# Side-chain replacements in a minibinder against a bacterial pyrophosphokinase

## The starting design

The starting design was a 65-residue, three-helix minibinder directed at 2-amino-4-hydroxy-6-hydroxymethyldihydropteridine pyrophosphokinase from a Rhodospirillaceae bacterium. All structures and binding effects described here were computed, not measured.

Target sequence: MAVFLLREWLDMEEVYIGVGSNVGDRKANLNNASCKLSEFMIVTNKSGVYETEPQYFLKQAKFLNAVLCGYTDFEPLDMLGKLKKLETLLGRVDGPRNGPRLIDLDLLYYGRRCISTDILEVPHPRIQERYFVLRPLLDIAPNLKHPISGKTVKQLISELPIGNGNGTLKLTGLE

Starting binder: MSLRRAVRRLRRQIEASGSLDVLFKRMFRRLKRRDPDISPEEFDRLFDATQEVLLLKVLRNQARR

Modelled complex:
């Protein structure tokens, strides 16, 4: 009996979660998300926090972004469900139900698995295009290989267009 | 650094996050459903063993990053 339960926990998967906020007290929002993520994953690494310029709308506030690494015993779809519920929970601050969300949570990697369904795509489809994902990943997993391309985080960030990430500031990390 | 020291250091880091308390509660609930008569002492031994195995897996994966 107990040996089978131990084997279940040996099957925990390494996951990478992108966290982002551009509304309200952005650093507090990231810290709250990190704290709540510990309820369904064992957080083992946290990147620095990065402030990036908005790319599409000049009046939009700057984003803070970070990446967390941890271990979970939840299946990929359950993990996605937990993240979506947490976005709703942390985005509701005395306002309408459909008000703006204070936090974005992205499932970046789930072990080495590749899943592409109507509901779930992992690895996240735009990792290779996003400096605000790759730069924090570089802090904690520079040699992590993308399961499809085989490229490391270092290789992916070096392949971004020249000037991508200009104006990015590294801040103090999460608590 | 010895493996035991590395495990203790990682354990303290994870304890600061609060994740171990959540893991303990979930493991306890799962085990109680399958073995309602498990003693607290036996549960504590299983939790400690499971924790150590997980911490060793984390250390191995960190060495590969």
């Amino acid at each position: 009996m107990a040996v089978f339960l131990l084997r279940e926990w040996l099957d925990m998967e390494e996951v990478y979660i992108g966290v982002g906020s551009n509304v309200g007290d952005r650093k507090a929002n990231l810290n709250n998300a990190s704290c709540k993520l510990s309820e369904f994953m064992i957080v083992t690494n946290k990147s620095g926090v990065y402030e990036t310029e908005p790319q599409y709308f000049l009046k939009q506030a700057k984003f803070l972004n970070a990446v967390l690494c941890g271990y979970t015993d939840f299946e990929p779809l359950d993990m996605l469900g937990k993240l979506k519920k947490l976005e709703t929970l942390l985005g509701r601050v005395d306002g309408p139900r459909n008000g703006p969300r204070l936090i974005d949570l992205d499932l970046l990697y789930y072990g080495r698995r590749c899943i592409s369904t109507d509901i779930l795509e992992v690895p996240h489809p735009r990792i290779q295009e996003r400096y605000f994902v790759l730069r924090p990943l570089l802090d904690i997993a520079p040699n992590l290989k993308h399961p499809i391309s085989g490229k490391t985080v270092k290789q992916l960030i070096s392949e971004l267009p020249i000037g991508n990430g200009n104006g990015t500031l590294k801040l103090t990390g999460l608590e | 650094m010895s493996l035991r020291r590395a495990v203790r250091r990682l354990r303290r880091q994870i304890e600061a996050s609060g994740s171990l308390d959540v893991l303990f509660k979930r493991m306890f609930r799962r085990l109680k459903r399958r073995d309602p008569d498990i003693s607290p002492e036996e549960f504590d031994r299983l939790f400690d063993a499971t924790q150590e195995v997980l911490l060793l897996k984390v250390l191995r994966n960190q060495a590969r990053r």

The binder's second and third helices lay against the target's N-terminal helix, around Leu5 and Trp9, and reached the strand residues Ile42, Thr44 and Tyr71. Binder Arg26 and Arg30 formed salt bridges with target Asp73, while the first helix contributed Ile14. Each trial altered the current lead, meaning the best design so far, and every replaced residue belonged to the binder.

## Trial 1: arginine in place of Asn61, glutamine in place of Arg65

Asn61 hydrogen-bonded to target Tyr71. Arg65 formed a salt bridge with target Glu14, hydrogen-bonded to Tyr16, Asn45, Tyr71 and Asn143, and touched Ala141. The replacements yielded a looser predicted binder. No reliable pose emerged, so contacts could not explain the loss.

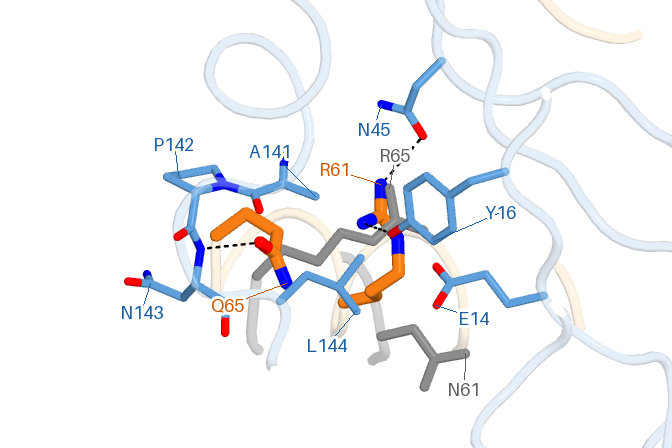
Positions 61 and 65 near target Glu14, Tyr16 and Asn143, with old side chains gray, new ones (Arg61, Gln65) orange and target residues blue. Each close-up shows one of several predicted models, with close polar atoms joined by dashes; the discussion ignores those that don't recur across predictions.

## Trial 2: proline in place of Leu23, glutamine in place of Arg65

Leu23 rested against target Trp9 and Ile42, and Arg65 held its polar network around target Glu14. The variant's modelled hold was much weaker. Its placement was again uncertain, but proline lacks a backbone amide hydrogen and may have disrupted the second helix.

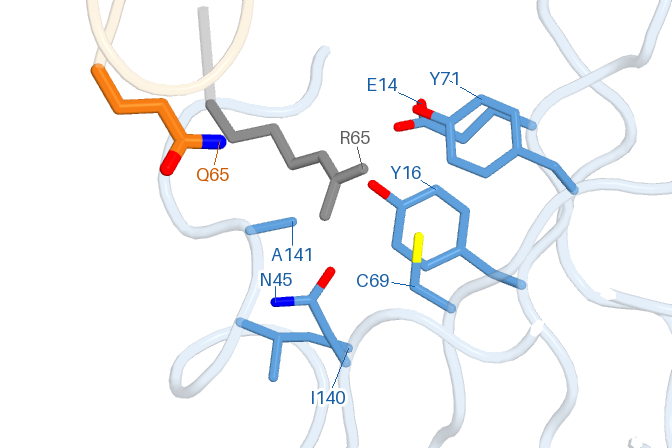
Glutamine in place of Arg65 near target Glu14, Tyr16 and Tyr71, with the variant laid onto the earlier design's pose.

## Trial 3: serine in place of Asp37, phenylalanine in place of Leu54, glutamine in place of Arg65

Asp37 had no persistent target contact, Leu54 touched target Met12, and Arg65 paired with target Glu14. The replacements were expected to raise affinity greatly, and the variant became the current lead.

Phe54 reached target Trp9, Met12, Ile42 and Tyr71. Gln65 hydrogen-bonded to target Glu14 and Asn143 and lay against Ala141 and Leu144, while Ser37 stayed uninvolved. The aromatic ring plausibly filled a hydrophobic patch better than leucine, although its contribution was not isolated.

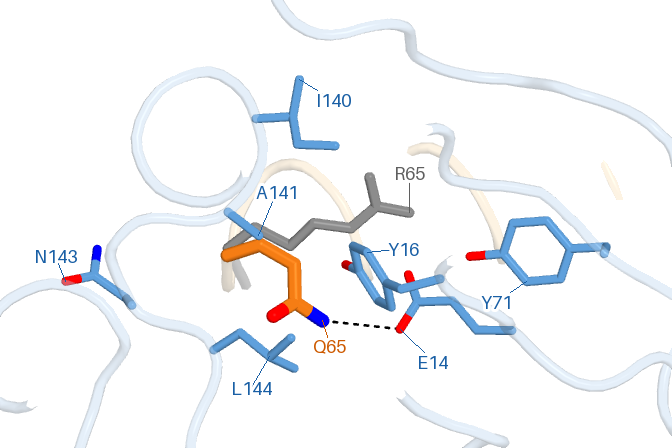
Glutamine in place of Arg65 near target Glu14, Ala141, Asn143 and Leu144.

## Trial 4: isoleucine in place of Val22, alanine in place of Leu31

In the new lead, Val22 touched target Glu39, and Leu31 touched target Met1 and Phe4. The variant was predicted to bind more avidly, and both replacements were carried forward.

Both positions kept their partners, and binder Ser19 gained hydrogen bonds to the backbone of target Ser38 and Met41. The second helix may have settled more snugly, but neither replacement could be credited alone.

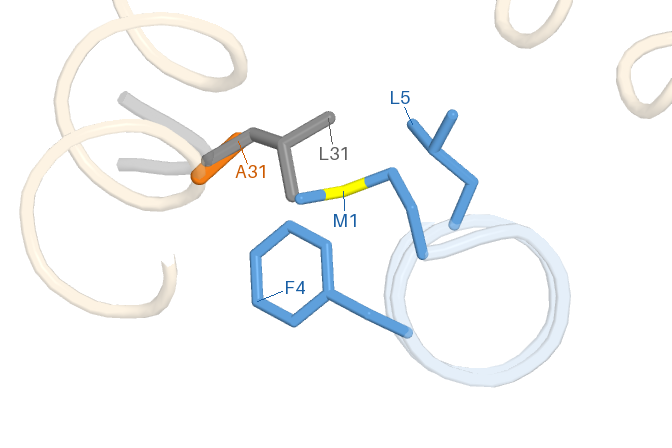
Alanine in place of Leu31 beside target Met1, Phe4 and Leu5.

## Trial 5: proline in place of Ser19, leucine in place of Val53, arginine in place of Asn61

Ser19 bonded to the target backbone and touched Ile42, Val53 contacted target Leu6, Trp9 and Leu10, and Asn61 bonded to target Tyr71. The combination was predicted to be a far worse binder.

Pro19 touched only target Ser38, Leu53 kept only Leu6, and binder Lys57 lost its bond to the target Met12 backbone. Arg61 gained a salt bridge with target Glu14, which apparently could not offset the poorer fit.

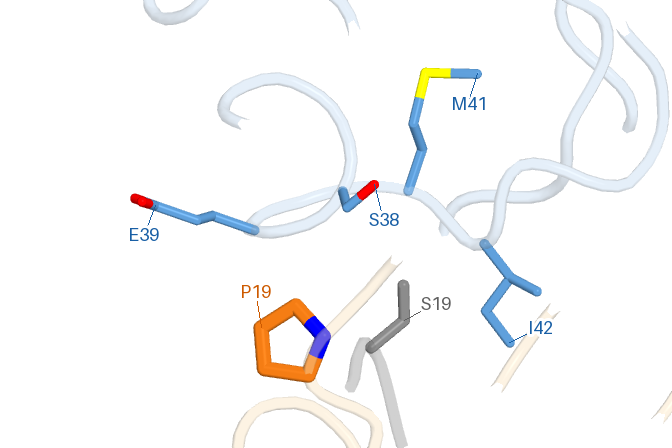
Proline in place of Ser19 near target Ser38, Met41 and Ile42.

## Trial 6: alanine in place of Ser19, serine in place of Asp35

Ser19 bonded to the backbone of target Ser38 and Met41, while Asp35 only grazed target Met1. Predicted binding was flat, and the lead was retained.

Ala19 sat against target Ser38 and Ile42 without those bonds, and Ser35 remained peripheral. Small size may therefore have mattered more at position 19 than the hydroxyl.

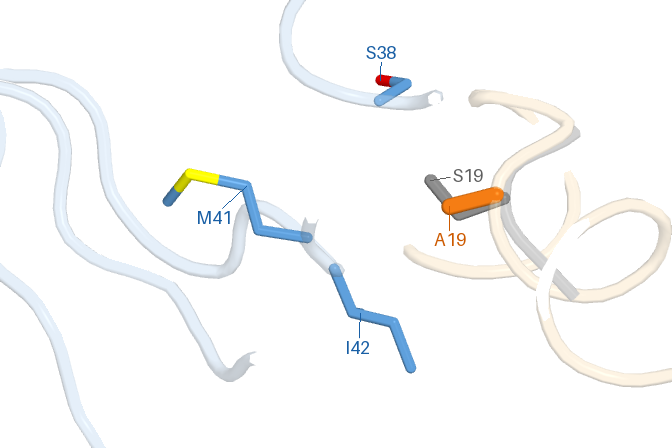
Alanine in place of Ser19 beside target Ser38, Met41 and Ile42.

## Trial 7: phenylalanine in place of Leu23, tyrosine in place of Phe47

Leu23 contacted target Trp9, Met12, Ile42 and Asp73, and Phe47 leaned on target Trp9. The pair gave a looser binder in the prediction.

Phe23 spread toward target Phe40, Met41, Thr72 and Phe74 but left Trp9, which Tyr47 still touched. Broader contact was no guarantee of fit: the ring may have been too bulky, or the tyrosine hydroxyl costly to bury.

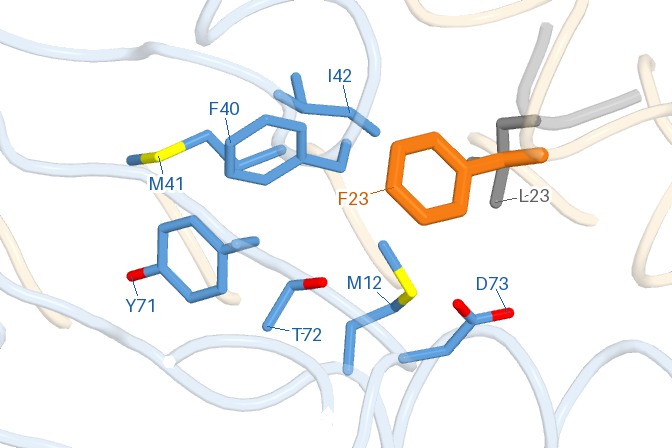
Phenylalanine in place of Leu23 among target Met12, Phe40, Ile42 and Asp73.

## Trial 8: glutamate in place of Ser17, valine in place of Leu23, phenylalanine in place of Arg34

Ser17 brushed target Ser38, Leu23 occupied the patch around target Trp9 and Ile42, and Arg34 lay against target Phe4. The computed hold was essentially unchanged, so the lead stayed.

Glu17 gained a hydrogen bond to target Ser38 and a salt bridge with Lys46. Val23 kept only target Trp9 and Ile42, Phe34 kept Phe4, and binder Ser19 lost its backbone partners. Gains and losses may have cancelled.

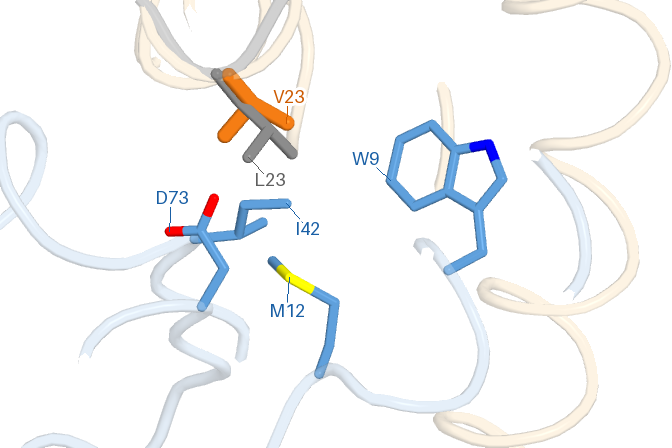
Valine in place of Leu23 near target Trp9, Met12, Ile42 and Asp73.

## Trial 9: lysine in place of Arg30, isoleucine in place of Phe54, histidine in place of Gln65

Arg30 paired with target Glu8 and Asp73, Phe54 filled the patch beside target Met12, and Gln65 met the target loop around Asn143. These replacements were expected to lower affinity sharply.

Lys30 preserved the salt bridges, and His65 added hydrogen bonds to target Glu14 and Tyr16. Ile54, however, touched only target Trp9 and Leu10, making its withdrawal from Met12, Ile42 and Tyr71 the likeliest cause.

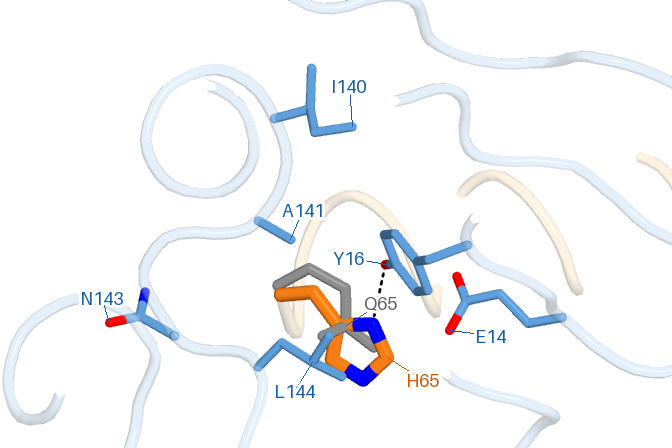
Histidine in place of Gln65 near target Glu14, Tyr16 and Asn143.

## Trial 10: glutamine in place of Arg26, phenylalanine in place of Leu46

Arg26 paired with target Asp73, bonded to the Glu39 backbone and rested on Phe74. Leu46 touched target Met1 and Leu5. The variant was predicted to bind less avidly than the current lead.

Phe46 added contact with target Ala2, but Gln26 scarcely reached Asp73. Losing the long, positive side chain at this acidic site probably outweighed the extra packing.

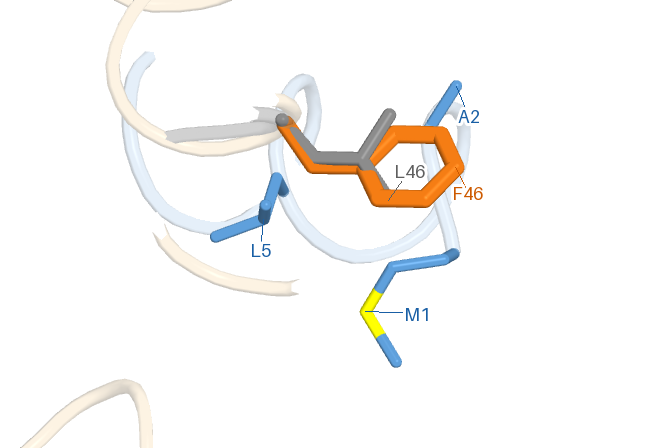
Phenylalanine in place of Leu46 beside target Met1, Ala2 and Leu5.

## Trial 11: valine in place of Ile14, methionine in place of Gln62

Ile14 touched target Ile42, and Gln62 hydrogen-bonded to target Asn45. The change was modelled as neutral for binding and was not kept.

Val14 still reached target Ile42, while Met62 traded the hydrogen bond for contact with Thr44. Both positions appeared tolerant.

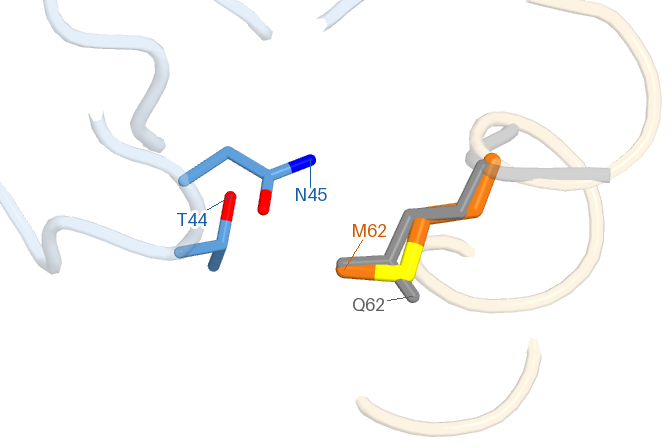
Methionine in place of Gln62 near target Thr44 and Asn45.

## Trial 12: glutamine in place of Thr50, asparagine in place of Gln51

Thr50 lay against target Leu5 and Leu6 and hydrogen-bonded to Trp9, which Gln51 also touched. Predicted binding fell steeply.

Gln50 kept the same neighbours but lost the hydrogen bond, and Asn51 still met target Trp9. A longer polar side chain may have suited this largely nonpolar site poorly, and asparagine also tends to destabilize helices.

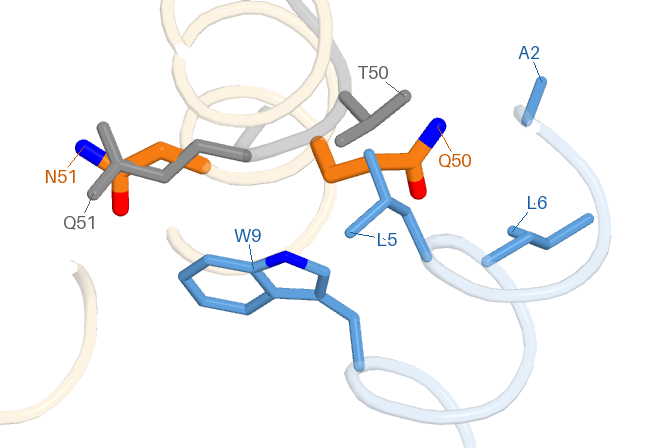
Glutamine in place of Thr50 and asparagine in place of Gln51, near target Leu5, Leu6 and Trp9.

## Trial 13: leucine in place of Arg34, methionine in place of Phe43

Arg34 rested on target Phe4, and Phe43 on target Leu5. The replacements yielded a much looser modelled binder.

Leu34 shifted to target Met1, Met43 stayed on Leu5, and binder Ser19 and Leu23 lost contacts. These shifts did not clearly account for so large a drop, though Phe43 may have helped brace the binder's helices.

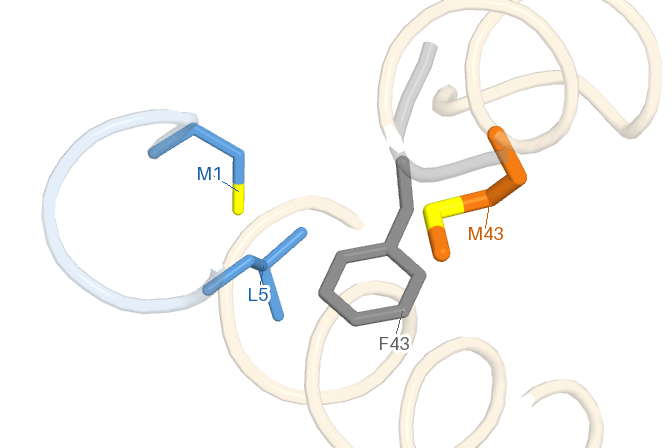
Methionine in place of Phe43 near target Met1 and Leu5.

## Trial 14: valine in place of Ile14, glutamine in place of Leu46

Ile14 contacted target Ile42, and Leu46 contacted target Met1 and Leu5. The variant's predicted hold was about the same, and the lead was retained.

Val14 again kept its partner, while Gln46 touched only target Met1. Position 46 seemed peripheral enough to accept a polar residue.

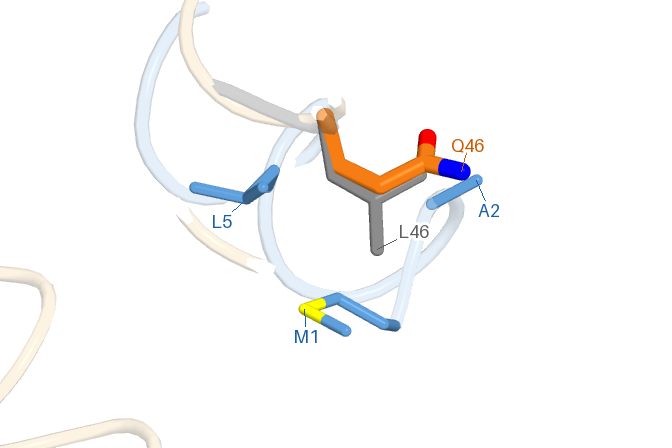
Glutamine in place of Leu46 near target Met1, Ala2 and Leu5.

## Trial 15: valine in place of Ile14, tyrosine in place of Arg26, leucine in place of Phe47

Ile14 touched target Ile42, Arg26 engaged target Glu39, Asp73 and Phe74, and Phe47 touched target Trp9. Affinity was expected to drop greatly.

Val14 and Leu47 kept their partners, but Tyr26 retained only target Phe74, and binder Leu23 lost Trp9, Met12 and Asp73. Since Val14 had appeared in neutral variants, the missing salt bridge or the smaller residue at 47 was more likely responsible.

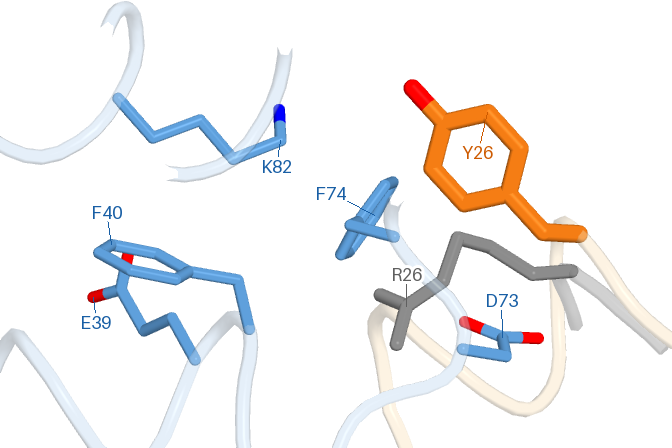
Tyrosine in place of Arg26 near target Glu39, Asp73 and Phe74.

## Trial 16: valine in place of Ser19, leucine in place of Met27, phenylalanine in place of Arg30

Ser19 bonded to the target backbone, Met27 touched target Glu8 and Trp9, and Arg30 paired with target Glu8 and Asp73. The variant was expected to bind less avidly.

Val19 contacted target Phe40, Met41 and Ile42, with a backbone bond to Ser38. Leu27 exchanged target Trp9 for Leu5, and Phe30 touched only Phe4. The new nonpolar contacts probably failed to compensate for the lost salt bridges.

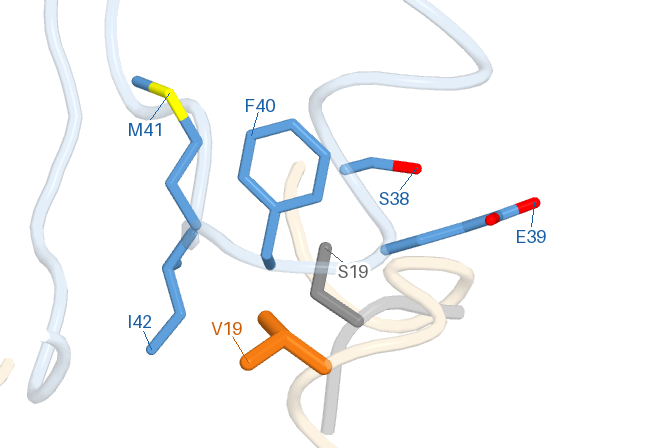
Valine in place of Ser19 beside target residues Ser38 through Ile42.

## Trial 17: aspartate in place of Arg26, tryptophan in place of Ala31

Arg26 formed its salt bridge with target Asp73, and Ala31 lay near target Met1 and Phe4. The pair was predicted to make a worse binder.

Trp31 additionally reached target Leu5, but Asp26 made no lasting contact. A short, negative side chain would be poorly matched to target Glu39 and Asp73.

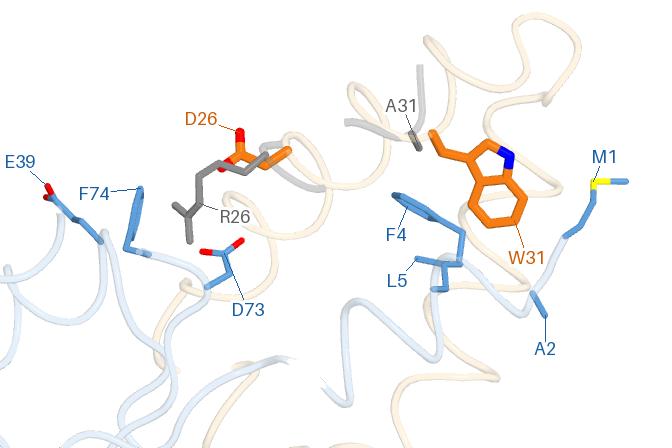
Aspartate in place of Arg26 and tryptophan in place of Ala31, with target Phe4, Leu5, Glu39 and Asp73.

## Trial 18: tyrosine in place of Asn61, asparagine in place of Gln65

Asn61 bonded to target Tyr71, and Gln65 met target Ala141, Asn143 and Leu144. Computed binding stayed level, and the variant was not adopted.

Tyr61 lay against target Glu14 and Tyr16, hydrogen-bonding to the latter. Asn65 lost target Ala141 but kept Leu144 and the backbone-to-backbone bond with Asn143, which needs no particular side chain.

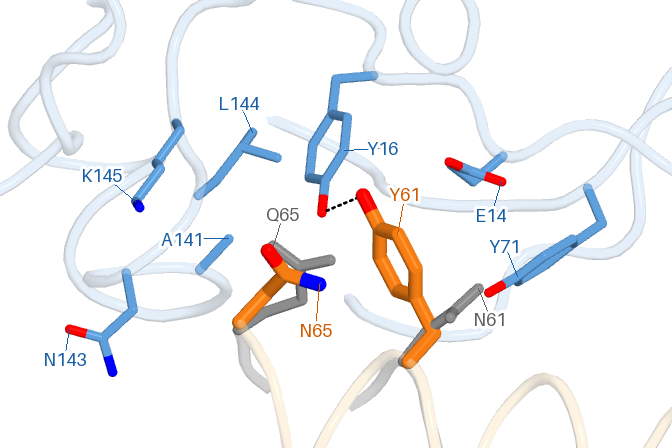
Tyrosine in place of Asn61 and asparagine in place of Gln65, near target Tyr16, Tyr71 and Asn143.

## Trial 19: methionine in place of Arg26, leucine in place of Phe54

Arg26 engaged target Glu39, Asp73 and Phe74, and Phe54 spanned target Trp9, Met12, Ile42 and Tyr71. The replacements produced a far looser predicted binder.

Met26 kept only target Phe74, and Leu54 no longer reached Ile42. Both losses echoed earlier trials, but their shares could not be separated.

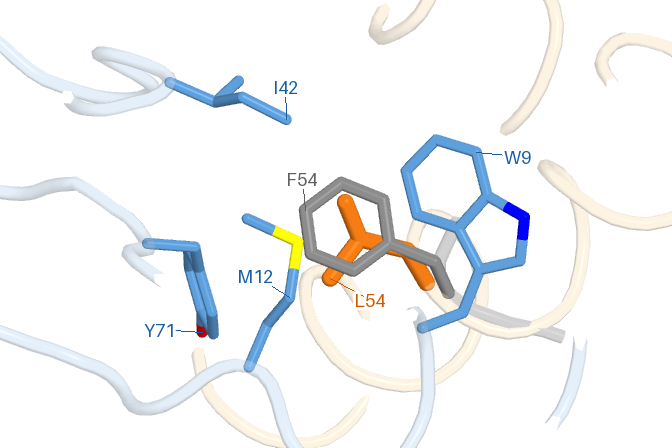
Leucine in place of Phe54 among target Trp9, Met12, Ile42 and Tyr71.

## The final design

The best design was the trial 4 variant, carrying Ile22, Ala31, Ser37, Phe54 and Gln65. It had a confidently modelled interface and was predicted to bind far better than the start.

Final binder: MSLRRAVRRLRRQIEASGSLDILFKRMFRRAKRRDPSISPEEFDRLFDATQEVFLLKVLRNQARQ

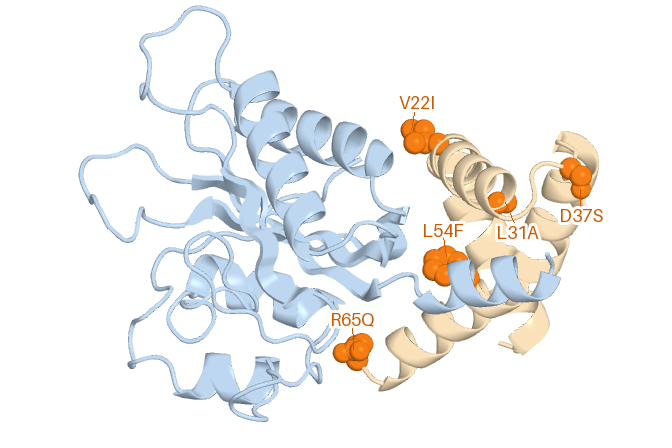
The final complex, with the target pale blue, the binder pale orange and side chains that differ from the start as orange spheres.

## What the target wants from a binder

Because replacements came in groups, these preferences were inferred. The predictions favored phenylalanine at binder position 54, spanning target Trp9, Met12, Ile42 and Tyr71, and a modest aliphatic residue at 23. They also favored keeping Phe43, Phe47, Thr50 and Val53 along the target's N-terminal helix.

Positive charge suited target Glu8 and Asp73: every variant lacking Arg26 fared worse, as did the one with an uncharged residue at 30. Serine or alanine fitted position 19, whereas positions 14, 46, 62 and 65 allowed some variety.

The predictions disfavored proline in the second helix, aliphatic residues at 54, glutamine at 50 paired with asparagine at 51, and extra bulk gained at the expense of the salt bridges.